# A helical minibinder against A-kinase anchor protein 17A-like

A phenylalanine projects from a helix of A-kinase anchor protein 17A-like, from Palaemon carinicauda, into the site studied here. The starting design, a 63-residue minibinder, surrounded that ring with nonpolar side chains from its two helices. Every structure and binding outcome below came from computation, and nothing was measured.

Target sequence, possibly a single domain: MLINSGKLPEEDIAAAYDLLEKAEAEFIEKHVSADPKTEGMKAETIAEAEIRGIAAEENLIKFRMMAEREVREEKERQRAREIVNHQREEARHARDMEEKAREYAREIERRKEKGREEAREIARNARALELLNARARSSTQTGVTPAVHDPVFDVANAQKLIPKLTEAPHGSFDYF

Starting binder: MSVEEKKEKIVEILEEFQRRVDRLWNKYIGKGGPTLEDIAKSIAEFYDILWETVDKAIEVVEA

Here is the predicted structure of the unmutated complex.
């Protein structure tokens, strides 16, 4: 007997149709090879077998059509799920890229704020130094200090007091 | 009904079909010495079993 497994092959309801068709063919073939003891068969008995055979085969065709439809519909449902899953993966990736872009933008703003704070500190230090130099010149002009030079803090010397702010990234990201 | 439940029920239907066909064969043929009338009855009853099995399978698919 063809059907000796408790399991449908291949996940497919349509496989049941193939098994039943094979079982029919095998059962009939076994009868062809049977060696009957006697001759003689009632015409009524032959007609009964033919009628039942036609009815069973018609029912098997119905099952085949329904099983093939079910298989197609399941494949369509599976493809639809795969499309939805792919769209979800793409959406997740897009959200991750947006989050990374926002993190990068925040880092850029932090670097800019740090640079502005450092520039303010440099300006405060330069002004404090200018006030000290102005006091030194005023004290010398009142006759206490013997030597007065040109202001020690000409442009070239003032540049020596400025911290190097160029360690920040170049403005290549800022030129866009 | 889920597709997996349908598969399970169809497996049960096929297992019963196999048992019925085996009993049918032993009834008419497997004992040896069948007449032509025995063969014809065996075929007729086989088709009854097949029809019923297919009808049950159709009901499961339609569920």
């Amino acid at each position: 007997m063809l059907i000796n497994s408790g399991k449908l092959p291949e996940e497919d309801i349509a496989a049941a149709y193939d098994l039943l068709e094979k079982a029919e063919a095998e059962f009939i073939e076994k009868h062809v090879s049977a060696d009957p003891k006697t001759e003689g068969m009632k015409a009524e008995t032959i007609a009964e077998a033919e009628i039942r055979g036609i009815a069973a085969e018609e029912n098997l065709i119905k099952f085949r059509m329904m099983a093939e439809r079910e298989v197609r519909e399941e494949k369509e449902r599976q493809r639809a799920r795969e499309i939805v899953n792919h769209q979800r993966e793409e959406a997740r990736h897009a959200r991750d890229m947006e989050e990374k872009a926002r993190e990068y933008a925040r880092e850029i703003e932090r670097r800019k704020e740090k640079g502005r704070e450092e520039a303010r500190e440099i300006a405060r230090n330069a002004r404090a130094l200018e006030l000290l130099n102005a006091r030194a010149r005023s004290s010398t002009q009142t006759g206490v200090t013997p030597a007065v030079h040109d202001p020690v803090f000409d442009v070239a010397n003032a540049q020596k007091l400025i911290p190097k702010l160029t360690e920040a990234p170049h403005g290549s990201f800022d030129y866009f | 009904m889920s597709v997996e439940e349908k598969k399970e029920k169809i497996v049960e239907i096929l297992e019963e079909f196999q048992r019925r066909v085996d009993r049918l064969w032993n009834k008419y043929i497997g004992k040896g010495g069948p007449t032509l009338e025995d063969i014809a009855k065996s075929i007729a009853e086989f088709y009854d079993i097949l029809w019923e099995t297919v009808d049950k399978a159709i009901e499961v698919v339609e569920a």

All swaps were in the binder. Each mutant was built on the best design so far and compared with it.

## Around the target's Phe27 and His31

The mutant combining Gln18Gly on helix 1 with Ser42Ala and Ile43Gln on helix 2 left predicted affinity about level. Gly18 gave up the hold on the target's N-terminus, Ala42 could not hydrogen-bond to the target's His31, and Gln43 traded the target's Ile28 for Ala49. Why these losses cost so little was unclear, and the starting design stayed.

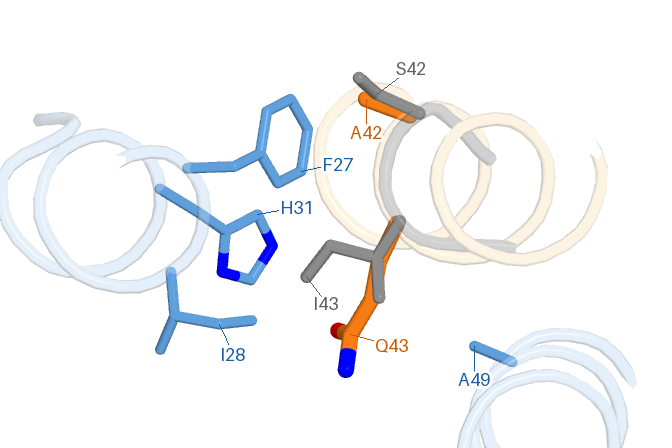
Ile43Gln and Ser42Ala beside the target's Phe27, Ile28, His31 and Ala49, with old side chains gray, new ones orange and target residues blue. These views use one predicted model apiece and draw its polar contacts as dashes; the text counts only contacts that most of the models share.

Leu24Trp with Trp51Tyr, one on each helix, gave a poorer predicted binder. Tyr51 kept the tryptophan's contacts with the target's Ala55, Ala56 and Asn59. Trp24 reached beyond the target's Phe27 to His31, while the binder's Val21 lost Phe27. Crowding may have contributed, although the smaller ring at 51 could also have mattered.

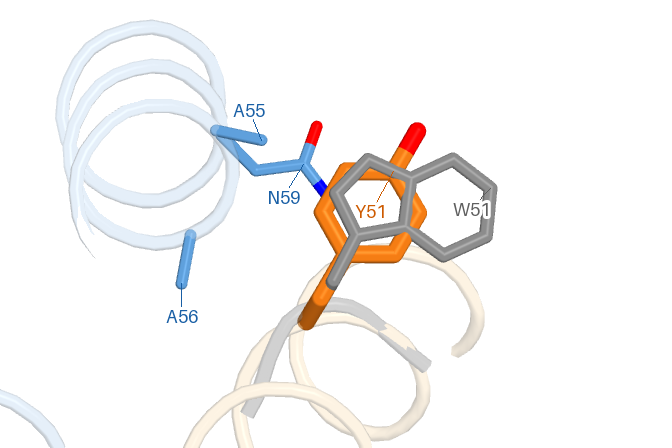
Trp51Tyr near the target's Ala55, Ala56 and Asn59.

## The nonpolar middle

With Phe17Ile on helix 1 and Ile58Lys on helix 2, predicted affinity decreased sharply, and the binder could not be placed reliably. Phe17 had rested against the target's Ile3, Leu20 and Ala23, and Ile58 against Lys62, Phe63 and Met66. A positive charge beside the target's lysine and those greasy side chains was a plausible cause, though neither swap was tested alone.

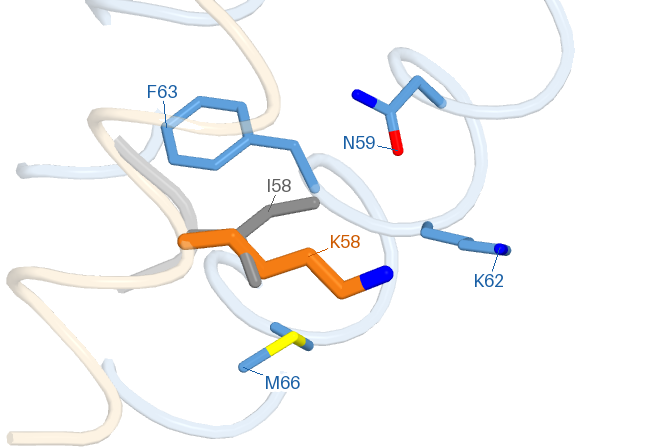
Ile58Lys, laid onto the earlier pose, with the target's Asn59, Lys62, Phe63 and Met66.

Gln18Asp and Val54Ala came out ahead in the prediction. Asp18 stayed against the target's Met1 and hydrogen-bonded to the backbone of Leu2, where glutamine had bonded to Ile3. On helix 2, Ala54 kept the target's Asn59 and Leu60 but released Phe63, and the binder's Thr53 now met the target's Leu20. Aspartate suits exposed backbone amides, and alanine may have let the helix settle closer. Both were carried forward.

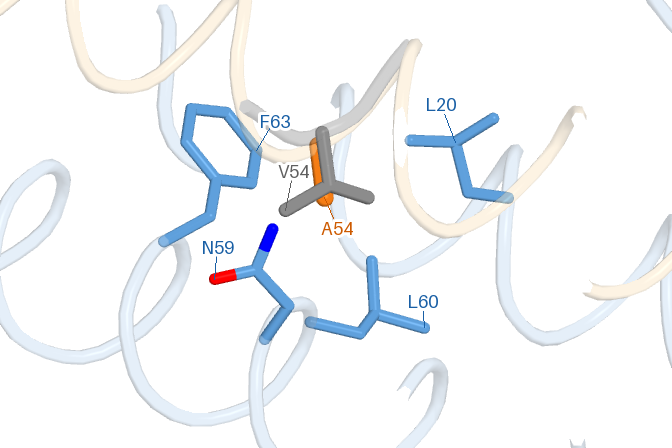
Val54Ala among the target's Leu20, Asn59, Leu60 and Phe63.

The pair Phe17His and Glu37Thr was predicted to bind about as well as the best design so far, and was not kept. His17 retained only the target's Leu20, while Thr37, early in helix 2, lost what had been a marginal contact. A smaller, more polar ring was apparently acceptable at 17.

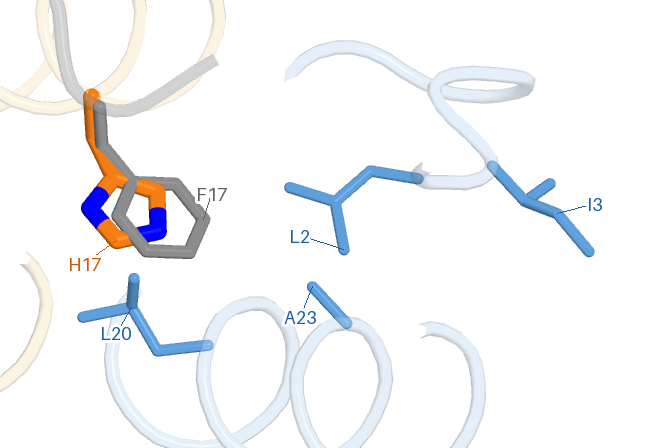
Phe17His beside the target's Leu2, Ile3, Leu20 and Ala23.

## The target's N-terminal loop and the opposite helix

Predicted affinity increased with Lys7His and Val11Ile, both on helix 1. Lys7 had hydrogen-bonded to the backbone of the target's Glu11 and touched Ile13. His7 bonded instead to the backbone of Leu8 and Pro9 and lay against Leu8, Glu10 and Ile13, suggesting that a compact polar ring fitted this loop. Ile11 only grazed the target's Leu8, valine's former partner, but the binder's Glu15 gained a hydrogen bond to the target's Ser5. Both swaps were retained.

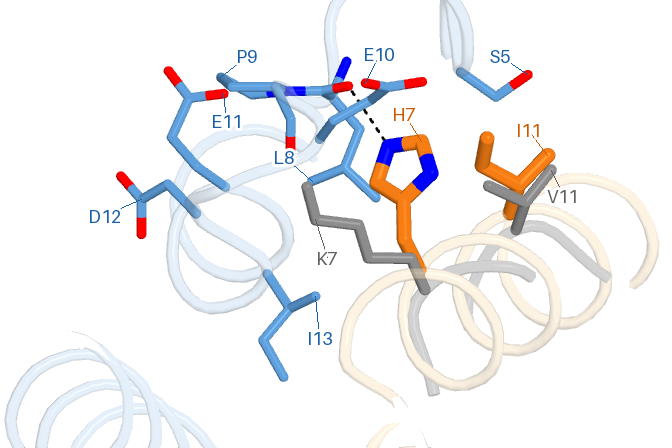
Lys7His and Val11Ile along the target's Ser5 and Leu8 to Ile13.

Val3Tyr on helix 1, with Trp51Asn and Ala57Ile on helix 2, produced a much poorer predicted binder. Tyr3 reached from valine's partner, the target's Glu74, across to the loop at Glu11 to Ile13. Asn51 added a hydrogen bond to the target's Asn59 but lost Ala55. Ile57 still met the target's Phe63, while nearby Ala54 of the binder lost the target's Leu60. Removing the broad indole or adding bulk at 57 may have outweighed the new contacts.

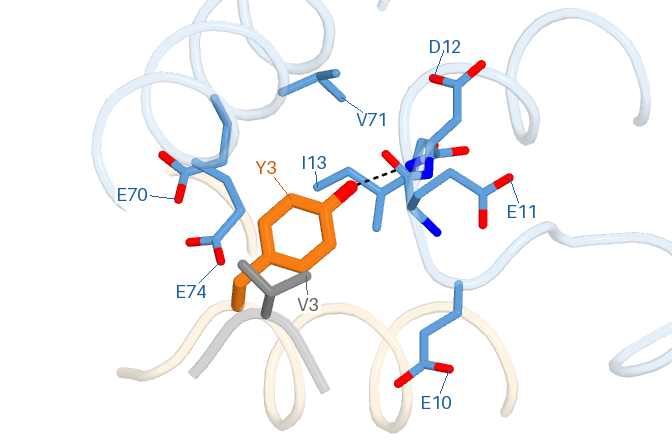
Val3Tyr between the target's Glu10 to Ile13 and its Glu70, Val71 and Glu74.

## Along the two binder helices

The helix 2 mutant Phe46Val with Ala54Val fell far behind in the prediction and yielded no dependable complex. Phe46 had covered the target's Glu24 and Phe27, and Ala54 had faced Asn59 and Leu60. Since the starting design had accommodated Val54, loss of the aromatic ring seemed the likelier cause.

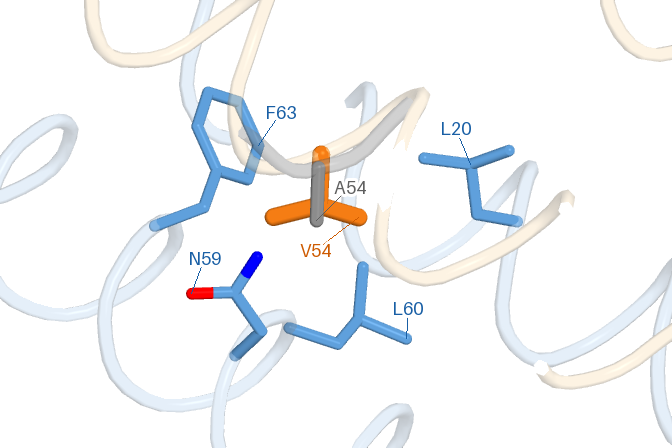
Ala54Val, overlaid on the earlier pose, with the target's Leu20, Asn59, Leu60 and Phe63.

Glu15Leu and Asp55Val, one per helix, were together predicted to bind far worse, with no trustworthy binding geometry. Leucine could not repeat Glu15's hydrogen bond to the target's Ser5, and Asp55 had only brushed the target's Asn59. Such modest contacts hardly explained so large a drop.

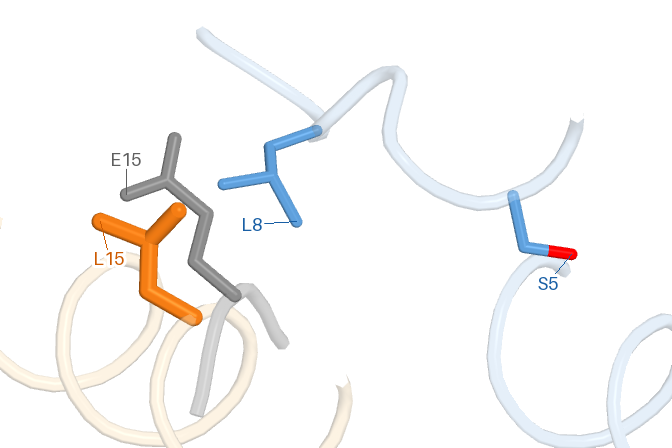
Glu15Leu near the target's Ser5 and Leu8.

Predicted affinity decreased steeply for Ala40Lys with Ala57Lys, and the complex became uncertain. These helix 2 alanines had sat against the target, Ala40 on Met41 and Thr45, and Ala57 on Phe63. There was probably too little room for a long, charged side chain at one or both.

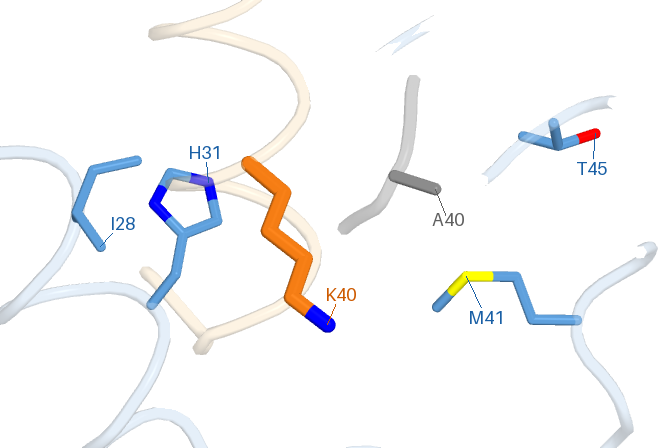
Ala40Lys, placed on the earlier pose, among the target's Ile28, His31, Met41 and Thr45.

Three helix 2 swaps, Glu37Asp, Ile39Arg and Asp55Glu, made no appreciable difference to predicted binding. Asp37 and Glu55 turned glancing contacts into hydrogen bonds with the target's Thr45 and Asn59, respectively. Arg39 lost the target's Pro36 but bonded to the backbone of His31 and Asp35. These bonds may merely have replaced bonds to water, and the swaps were not adopted.

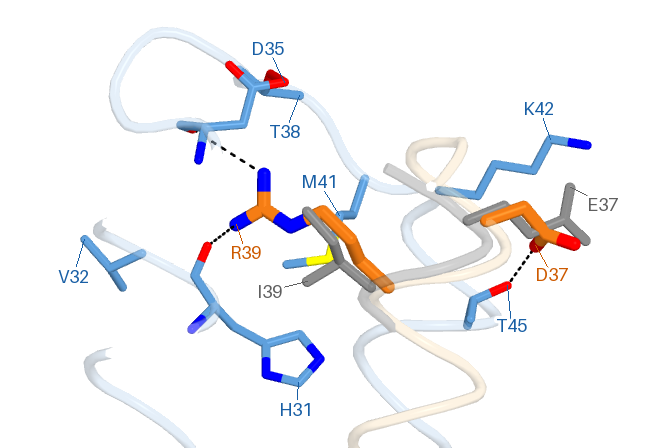
Ile39Arg and Glu37Asp with the target's His31, Val32, Asp35, Thr38, Met41, Lys42 and Thr45.

Leu36Tyr with Phe46Val, both on helix 2, was a far poorer predicted binder, without a credible placement. Leu36 had nestled against the target's Pro36 and Met41, where tyrosine might have been too large. However, this mutant again removed the ring beside the target's Phe27, so the effect of Tyr36 remained unknown.

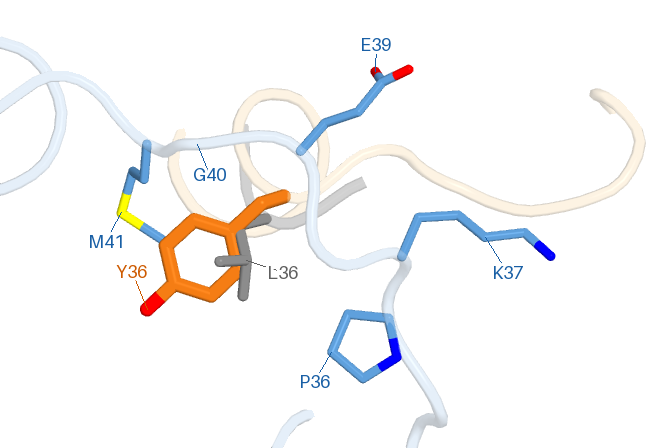
Leu36Tyr, superimposed on the earlier pose, beside the target's Pro36, Lys37, Glu39, Gly40 and Met41.

## Binder contacts from the loops to the center

His7Asn, Ile10Thr and Phe46Val came out far behind in the prediction, leaving the binder's position unresolved. On helix 1, His7 and Ile10 had both lain against the target's Leu8 and Ile13, and their replacements offered less nonpolar surface. Yet every mutant containing Val46 had fared this way, which pointed toward that shared swap without isolating it.

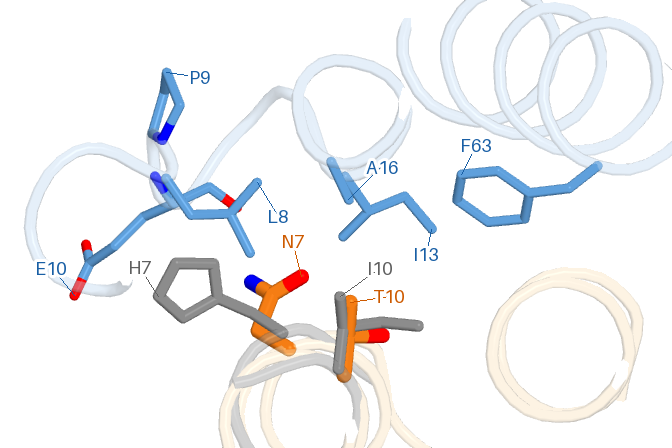
His7Asn and Ile10Thr, laid onto the earlier pose, with the target's Leu8, Pro9, Glu10, Ile13, Ala16 and Phe63.

The mutant carrying His7Lys and Ile39Phe was predicted to bind worse. Lys7 bonded to the backbone of the target's Pro9 and Glu11 but no longer lay against Leu8 or Glu10. Phe39 exchanged the target's Pro36 for Asp35, Thr38 and Met41, while the binder's Ser42, Ile43 and Ala44 each lost a packing partner. The result fitted a preference for histidine at 7, although the bulky ring at 39 may also have shifted helix 2.

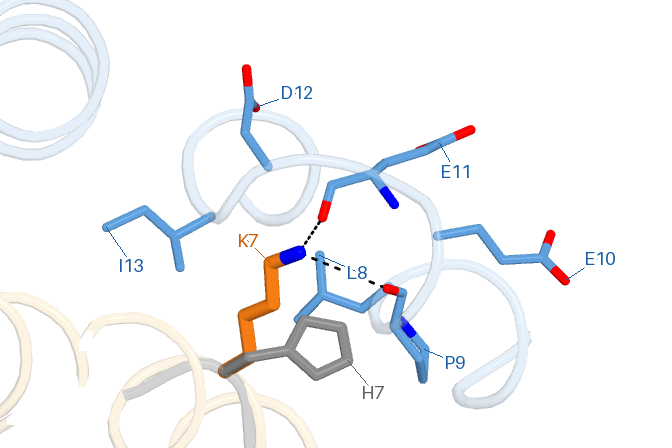
His7Lys along the target's loop and helix from Leu8 to Ile13.

With Lys6Glu and Phe46Tyr, predicted affinity decreased greatly and no reliable arrangement emerged. Lys6, on helix 1, had formed a salt bridge with the target's Glu70, which glutamate would be expected to repel. Tyr46 added a hydroxyl near the target's Glu24 and Phe27, where space may have been tight. Either could have been responsible.

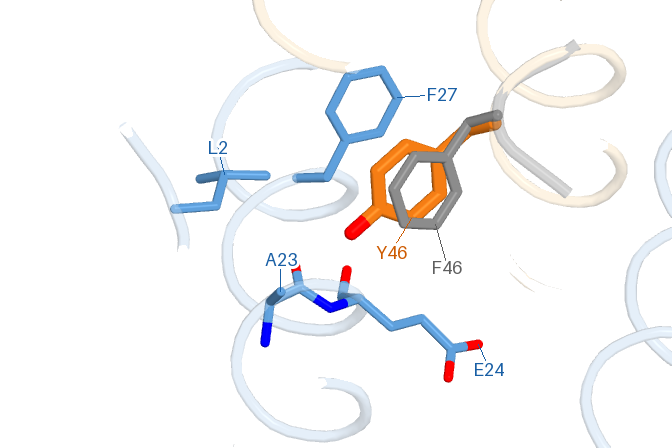
Phe46Tyr, overlaid on the earlier pose, with the target's Leu2, Ala23, Glu24 and Phe27.

Asp18Gln with Trp51Thr also gave a much poorer predicted binder, whose position could not be trusted. Asp18 had bonded to the backbone of the target's Leu2 and Ile3, but glutamine had been tolerated in the starting design. Suspicion therefore fell on Thr51, too small to cover the target's Ala55, Ala56 and Asn59 as tryptophan had.

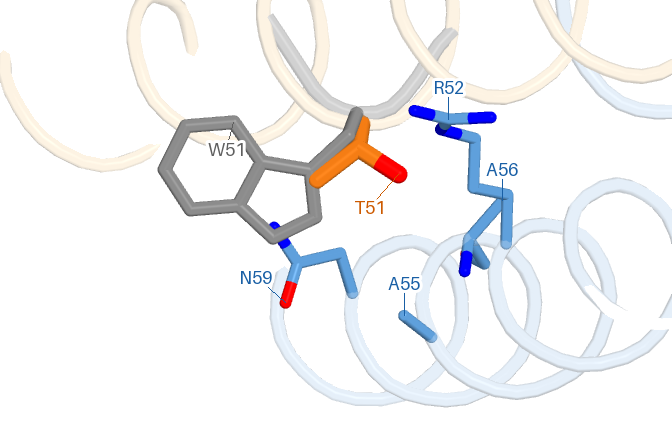
Trp51Thr facing the target's Arg52, Ala55, Ala56 and Asn59.

Val3Tyr and Glu4Lys on helix 1, with Asp48Gln on helix 2, made a better predicted binder, and all were kept. Where valine had touched only the target's Glu74, Tyr3 hydrogen-bonded to the backbone of Glu11, Asp12 and Ile13 and also lay against Glu70 and Val71. Position 4 made no lasting contact before or after, though lysine may have suited the acidic surroundings. Gln48 stayed against the target's Arg52 without aspartate's salt bridge. Credit could not be divided, but Tyr3 had made the same contacts earlier, suggesting that its companions had caused that decrease.

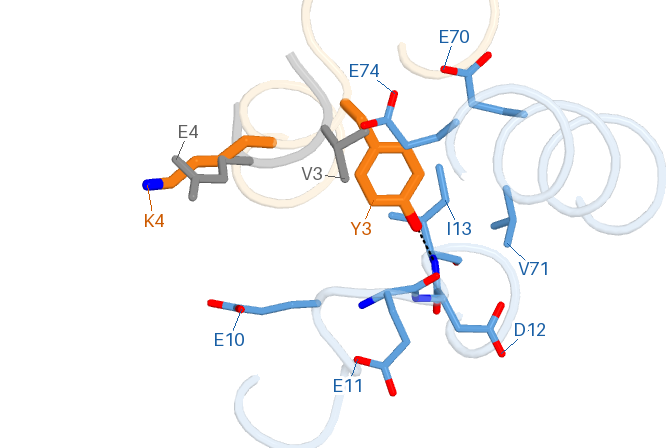
Val3Tyr and Glu4Lys near the target's Glu10 to Ile13, Glu70, Val71 and Glu74.

## The assembled interface

The best design overall carried Val3Tyr, Glu4Lys, Lys7His, Val11Ile, Gln18Asp, Asp48Gln and Val54Ala. It was predicted to bind far better than the start, with a confidently modelled interface.

Final binder: MSYKEKHEKIIEILEEFDRRVDRLWNKYIGKGGPTLEDIAKSIAEFYQILWETADKAIEVVEA

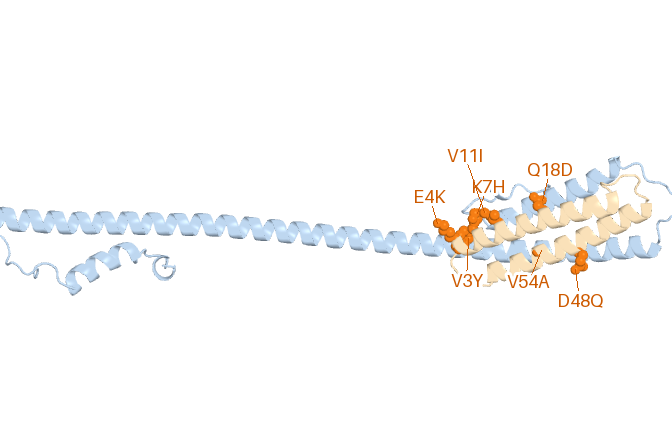
The final complex, with the target pale blue, the binder pale orange and the changed side chains as orange spheres.

## What this target wants from a binder

Although swaps were always tested in groups, the predictions favored a nonpolar center: Phe46 against the target's Phe27, a large aromatic at 51 over Ala55 and Ala56, and Ile58 beside Phe63 and Met66. Small side chains suited binder positions 40, 54 and 57. At the edge, the predictions favored polar groups reaching exposed target backbone, namely Tyr3, His7 and Asp18, along with Lys6 opposite the target's Glu70.

Mutants that replaced Phe46, shrank Trp51, put lysine at 40, 57 or 58, reversed the charge at 6, or made 15 and 55 nonpolar all fared much worse in the prediction, making these the changes to avoid. Extra hydrogen bonds from binder positions 37, 39 and 55 brought no predicted gain.